# Nanobody design against an Elizabethkingia GLPGLI family protein

The nanobody covers a mixed surface on this GLPGLI family protein from Elizabethkingia: an exposed strand edge, a neighbouring helix rich in charged residues, and a short stretch near the N-terminus.

Target sequence: MVQAIERKSGTSENTILVQDFKLNSFRIKTTDILDWKLTNDYKTVEKYKLQKATVSFGGRNWNVWFCNEIPLAEGPYKFNGLPGLVFEAEDTDGVFKYSLMKIENLSKSSAQPTLNVKNAVNITWEKYNKLLSDFYENPYQKERESAQKGNEIVYEDKEMKVQDFTKMTKDFQAMIRKNLPPYVEADKNFLLNKN

Starting nanobody (VHH): QVQLQESGGGTVQPGGSLKLSCSAAPEYAGSIYAMGWFRQAPGQEREFVAGINFRSGITYYADSVKGRFTISRDNAMNAVYLQMNSVKAEDTAVYYCAAITSDGDLTLAEDYDYWGQGTQVTVSS

Numbering is sequential along each chain, not by an antibody scheme. The nanobody's CDR2 and adjoining framework run along the target's Glu152–Val154 strand and meet its helix at Glu143 and Ser146. CDR1 and CDR3 face the target's Lys22–Asn24, and CDR3 also reaches Lys142 and Lys149.

All structures and binding effects here are computed, and only experiments could confirm them.

Each variant is built on and compared with the reference, the best design so far, which is initially the starting nanobody. Swapped residues always belong to the nanobody, and the partners they touch belong to the target.

## 1. Asp103Trp

Asp103 in CDR3 rests against Lys22 and forms salt bridges with Lys22 and Lys142. Tryptophan here gives a predicted loss. The complex cannot be modelled reliably, but replacing a small acid between lysines with a bulky neutral ring probably sacrifices useful charge pairing.

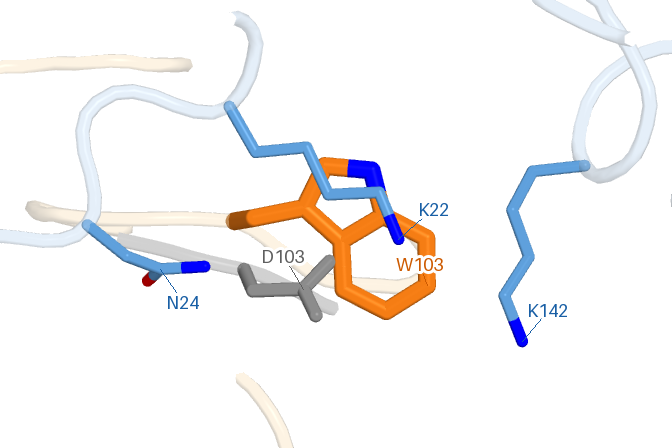
Asp103Trp near Lys22, Asn24 and Lys142, with the old side chain gray, the new one orange and target residues blue. These views use one predicted model apiece and draw its polar contacts as dashes; the text follows the consensus of the predictions, so the two can differ.

## 2. Ser102Pro and Asp105Glu

In CDR3, Ser102 hydrogen-bonds to Asn24, while Asp105 pairs with Lys149. The double swap comes out behind in the prediction, with no dependable binding geometry. Proline removes the hydroxyl and constrains the backbone, and glutamate moves the charge outward; either could be responsible.

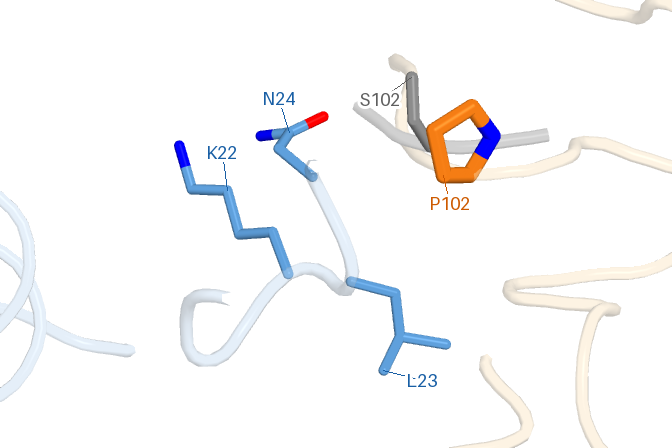
Ser102Pro beside the target's Lys22, Leu23 and Asn24.

## 3. Thr107Asn

Thr107 in CDR3 only grazes Ser146, Lys149 and Asn151. Asparagine is predicted to diminish binding and leaves the nanobody's placement uncertain. Such light contacts do not explain the loss, though the branched threonine may help shape the loop.

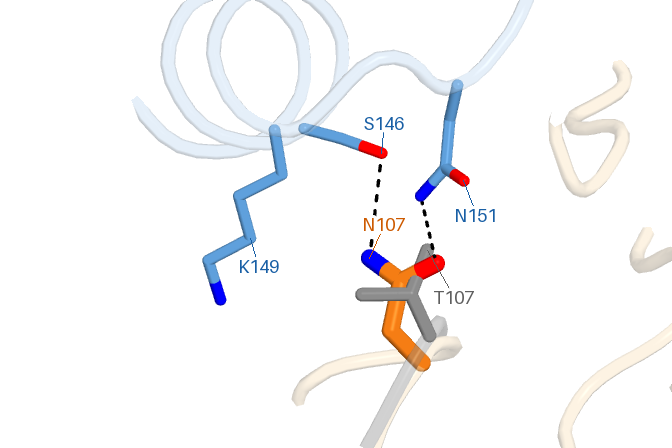
Thr107Asn with the target's Ser146, Lys149 and Asn151.

## 4. Ile58Tyr and Gly104Val

Ile58 in CDR2 nestles against Tyr140, Glu143 and Tyr155, and Gly104 in CDR3 brushes Lys142. Predicted binding is about unchanged, so the reference stays.

Tyr58 keeps Glu143 and Tyr155 and trades Tyr140 for Ile153 and Phe165, while Val104 still only brushes Lys142. The nanobody's Tyr60 loses its hydrogen bond and packing with Glu143, and its Tyr33 loses Lys22. New contacts and lost ones may cancel.

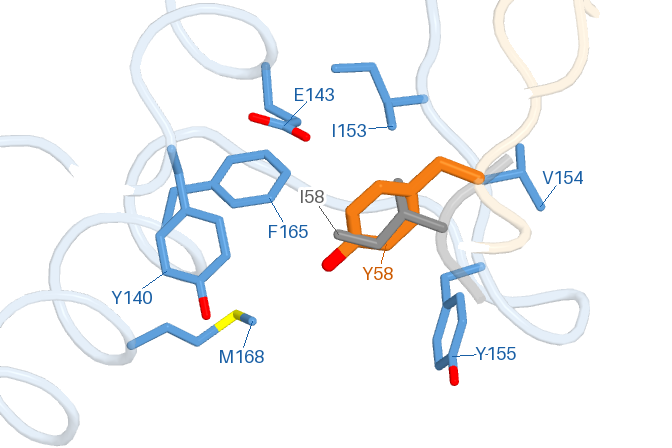
Ile58Tyr among target residues including Tyr140, Glu143, Ile153, Tyr155 and Phe165.

## 5. Tyr60Trp and Asp103Thr

Tyr60 in CDR2 lies against Glu143, Ser146 and Ile153 and hydrogen-bonds to Glu143. Asp103 bridges Lys22 and Lys142. Swapping both brings a large predicted loss, and no trustworthy pose emerges. Tryptophan lacks tyrosine's hydroxyl and threonine lacks the charge, so polar anchors in both loops may fail together.

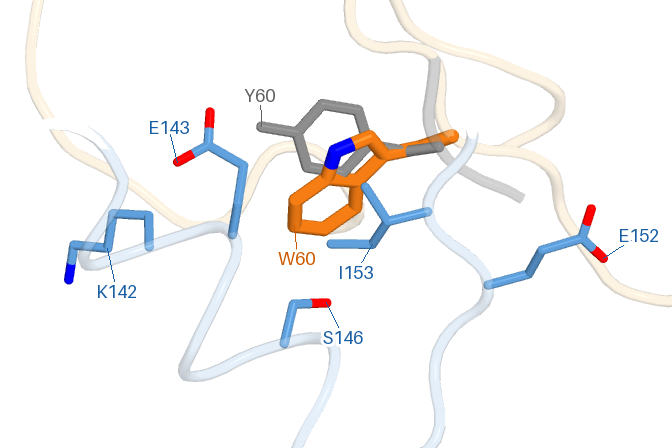
Tyr60Trp with the target's Lys142, Glu143, Ser146, Glu152 and Ile153.

## 6. Asn53Arg and Ile58Leu

In CDR2, Asn53 skims Glu143, and Ile58 sits against Tyr140, Glu143 and Tyr155. This variant falls far behind in the prediction. Its pose is too uncertain to read. Arginine might crowd the interface despite the nearby acid, or leucine's different branching might fit poorly.

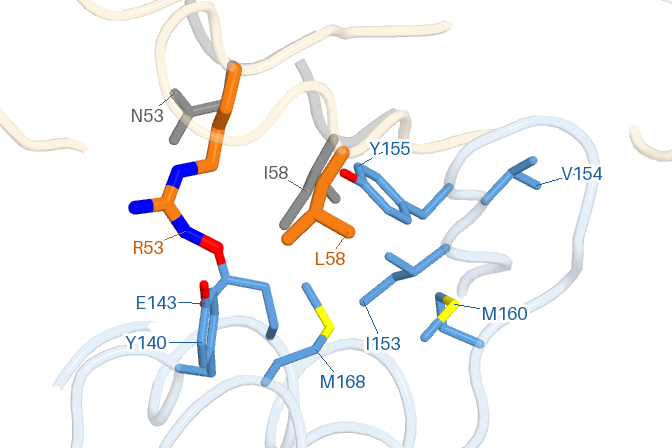
Ile58Leu and Asn53Arg near the target's Tyr140, Glu143, Ile153 and Tyr155.

## 7. Tyr33Trp

Tyr33 in CDR1 leans on Lys22 and Leu23. Tryptophan makes no real difference to predicted binding and is not kept. It retains Lys22 but gives up Leu23, which suggests that this contact with Leu23 contributes little.

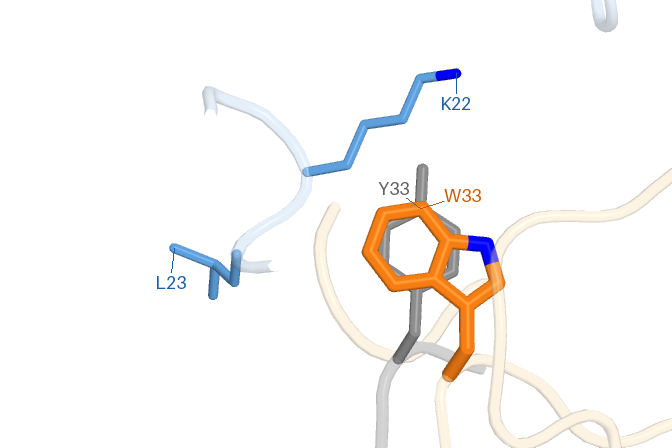
Tyr33Trp next to the target's Lys22 and Leu23.

## 8. Asp103Glu

This swap lengthens the acid that pairs with Lys22 and Lys142. The result is a predicted loss, without a reliable model of the complex. Because the charge is preserved, the site seems to need aspartate's short reach as well, consistent with the losses in variants carrying tryptophan or threonine.

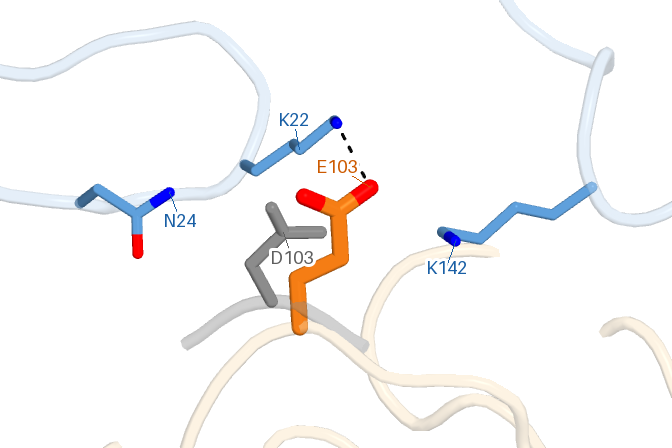
Asp103Glu with the target's Lys22, Asn24 and Lys142.

## 9. Ile58Val and Ser102Gly

Ile58 contacts Tyr140, Glu143 and Tyr155, and Ser102 hydrogen-bonds to Asn24. Trimming both is predicted to diminish binding sharply. No convincing pose remains. Valine offers less packing surface, while glycine removes the hydroxyl and may loosen CDR3, but this variant cannot separate the effects.

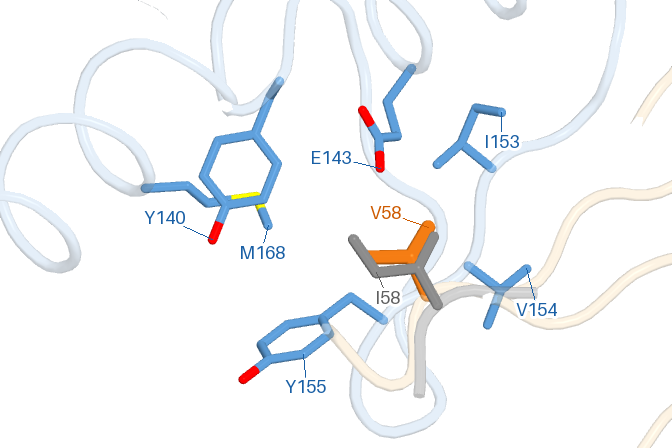
Ile58Val near the target's Tyr140, Glu143, Tyr155 and Met168.

## 10. Ile58Leu and Ser102Gly

Leucine now replaces the isoleucine beside Tyr140, Glu143 and Tyr155, and Ser102 again loses the side chain that meets Asn24. The pair comes out behind in the prediction, with its placement unresolved. Every variant that replaces Ser102 has lost ground, hinting that serine matters, although each carries another swap.

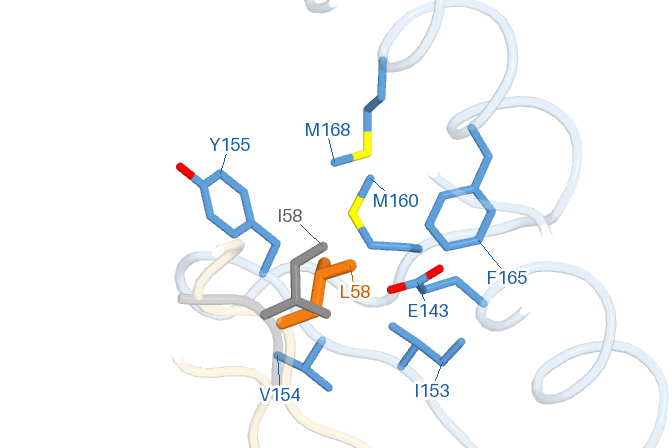
Ile58Leu near the target's Glu143, Ile153, Tyr155 and Phe165.

## 11. Arg55Gln and Thr59Arg

In CDR2, Arg55 lightly touches Phe21 and Leu23. Thr59 pairs backbone to backbone with Val154 and also hydrogen-bonds to that backbone through its side chain. Together the swaps give a predicted gain, and both enter the new reference.

Arg59 keeps the backbone pairing, lies against Val154 and forms a salt bridge with Asp157. Gln55 just grazes Leu23. In CDR3, Ser102 gains contact with Leu23, and Asp103 with Asn24. The salt bridge could help, as could removing a positive charge from the vicinity of the target's Lys22.

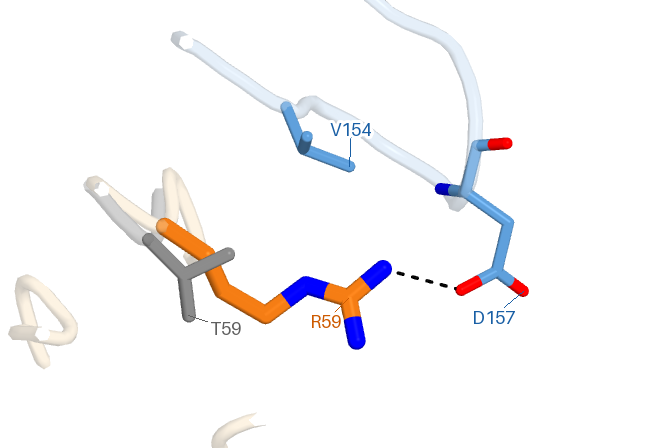
Thr59Arg with the target's Val154 and Asp157.

## 12. Ile58Val

In the new reference, Ile58 touches Tyr140, Glu143, Tyr155 and Met168. Valine alone comes out level in the prediction and is not adopted. It keeps only Glu143 and Tyr155, so the other contacts appear dispensable. This casts suspicion on Ser102Gly in variant 9, although the reference has since changed.

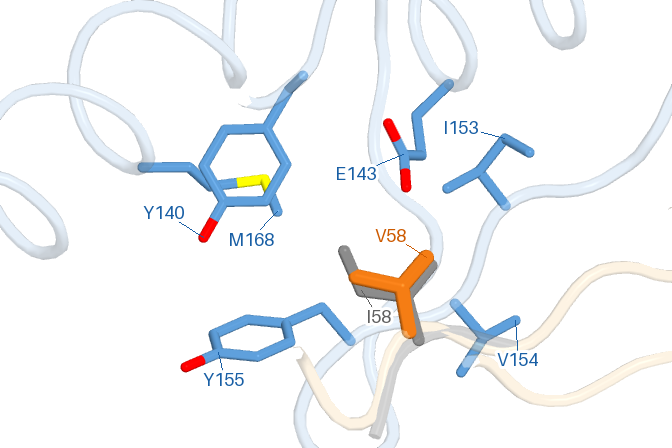
Ile58Val among the target's Tyr140, Glu143, Tyr155 and Met168.

## 13. Arg59Thr

Arg59, which lies along Val154 and pairs with Asp157, reverts to threonine while Gln55 remains. Predicted binding holds steady, and the reference keeps arginine.

Thr59 preserves the backbone pairing and regains its side-chain hydrogen bond to the Val154 backbone. The salt bridge thus looks optional, and Arg55Gln may account for much of the predicted gain in variant 11.

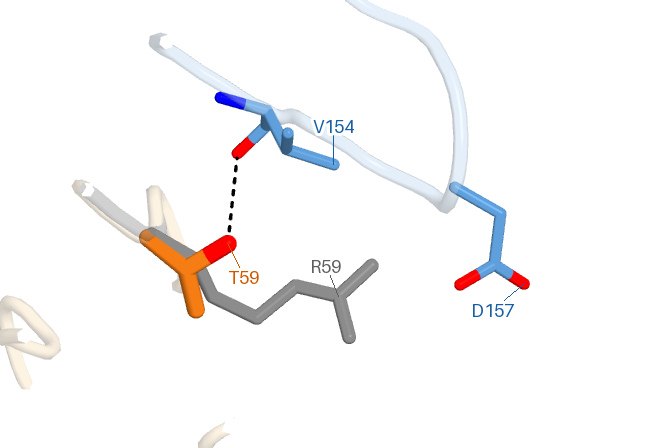
Arg59Thr beside the target's Val154 and Asp157.

## 14. Gly57Arg

Gly57 in CDR2 makes only glancing contact with Val154. Arginine yields neither a predicted gain nor a loss, so glycine stays. The contact remains marginal, and the long side chain probably points into solvent.

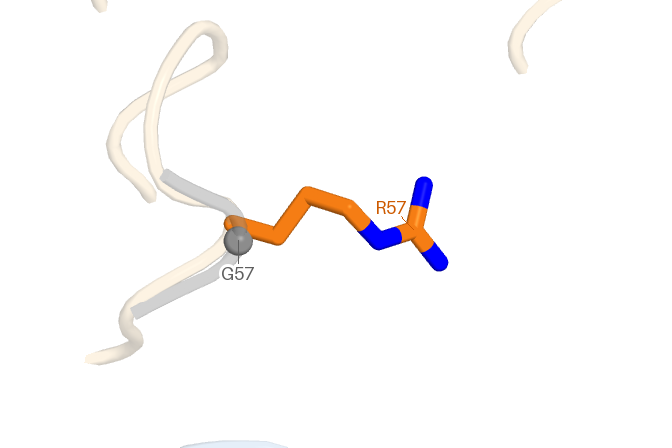
Gly57Arg, with no target residue close enough to be drawn.

## 15. Tyr33Pro

Proline replaces the CDR1 ring that rests on Lys22 and Leu23. The prediction is essentially a tie, and the swap is dropped. Pro33 has no consistent partner, and the nanobody's Ser102 and Asp103 lose their packing with Leu23 and Asn24 respectively. These contacts apparently carry little weight.

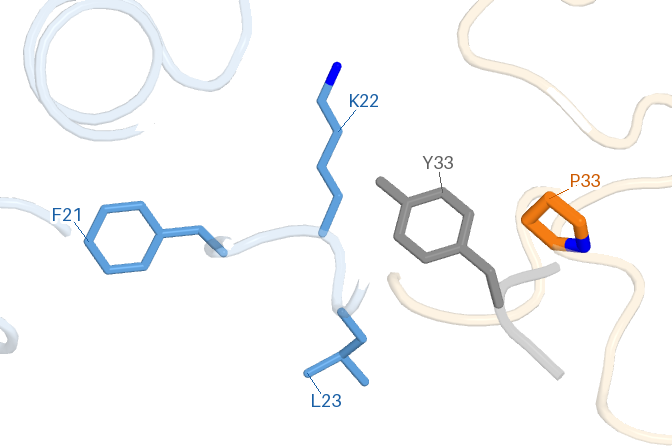
Tyr33Pro near the target's Phe21, Lys22 and Leu23.

## 16. Tyr33Trp and Ser56Gly

Tyr33 meets Lys22 and Leu23, while Ser56 in CDR2 skims Tyr155. Combined, the swaps are predicted to diminish binding.

Trp33 keeps only Lys22, Gly56 still skims Tyr155, and the same CDR3 contacts disappear as in variant 15, where that cost nothing evident. Tryptophan was neutral on the earlier reference, so added flexibility from glycine is a plausible but untested cause.

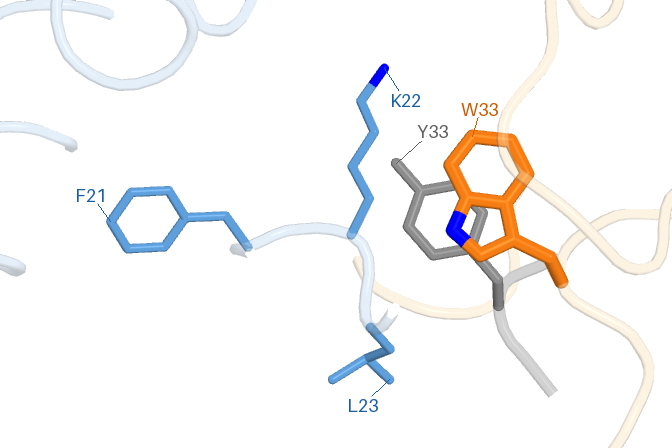
Tyr33Trp with the target's Phe21, Lys22 and Leu23.

## 17. Asn53Leu

Asn53 in CDR2 is in faint contact with Glu143. Leucine is predicted to boost binding and joins the reference. It too only grazes Glu143, so the contacts do not explain the gain. A nonpolar side chain may settle better among the nanobody's loops than asparagine, or than the charged arginine in variant 6.

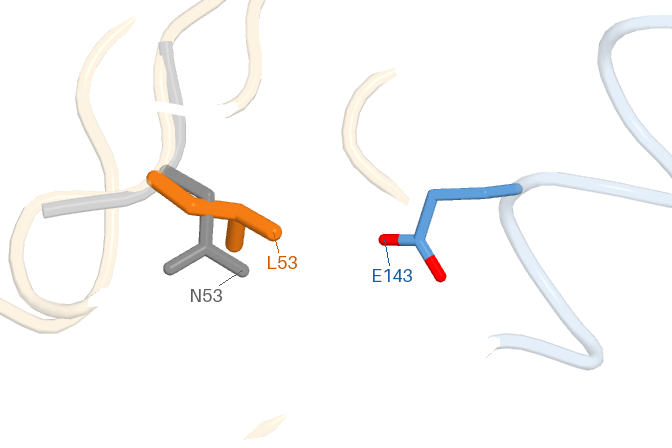
Asn53Leu next to the target's Glu143.

## 18. Thr101Leu

Thr101 in CDR3 brushes Leu23. With leucine, predicted binding is much the same, and the reference stands. The contact stays slight, probably because the position is too peripheral for extra hydrophobic surface to help.

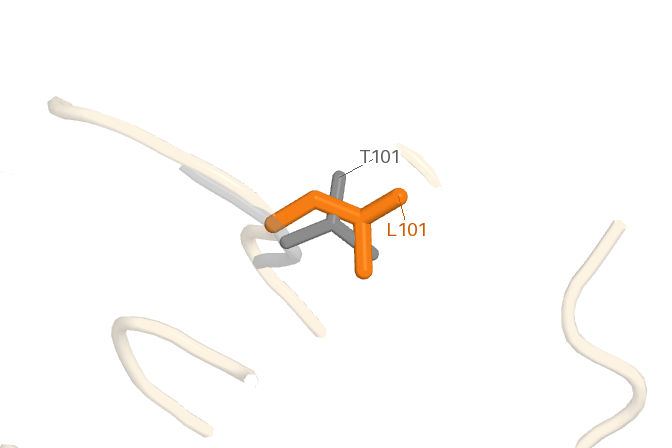
Thr101Leu, with no target residue near enough to be shown.

## The resulting design

The best design is variant 17, carrying Asn53Leu, Arg55Gln and Thr59Arg.

Final sequence: QVQLQESGGGTVQPGGSLKLSCSAAPEYAGSIYAMGWFRQAPGQEREFVAGILFQSGIRYYADSVKGRFTISRDNAMNAVYLQMNSVKAEDTAVYYCAAITSDGDLTLAEDYDYWGQGTQVTVSS

It comes out far ahead of the start in the prediction, and its modelled interface is moderately confident. In that model, the nanobody's Asp103 keeps its salt bridges and hydrogen-bonds to Asn24 and the Lys22 backbone, while its Gly104 backbone hydrogen-bonds to Lys142.

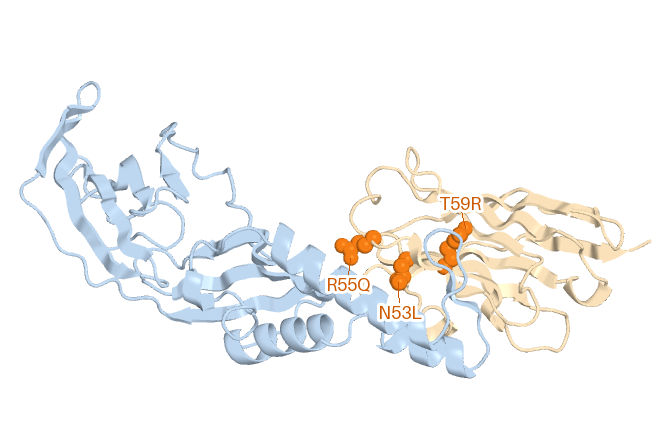
The whole final complex, with the target pale blue, the nanobody pale orange and side chains that differ from the start as orange spheres.

## What this target wants from a binder

The predictions favor a short acid, aspartate, at nanobody position 103, between the target's Lys22 and Lys142. They also favor keeping Tyr60, whose ring and hydroxyl meet the target's helix at Glu143, and Ser102, though neither is tested alone.

Along the target's strand, nanobody positions 59 and 61 pair their backbones with Val154 and Glu152, and framework Lys66 pairs with Glu159. Arginine or threonine serves at 59. Position 58 accepts isoleucine or valine against the target's Glu143 and Tyr155, and position 33 is permissive.

At the nanobody's rim, the predictions favor nonpolar leucine at 53 and probably neutral glutamine at 55, while larger side chains at 57 or 101 add nothing evident. They argue against lengthening or neutralizing Asp103 and against asparagine at 107. Less certainly, they disfavor arginine at 53, leucine at 58, tryptophan at 60, and glycine at 56 or 102.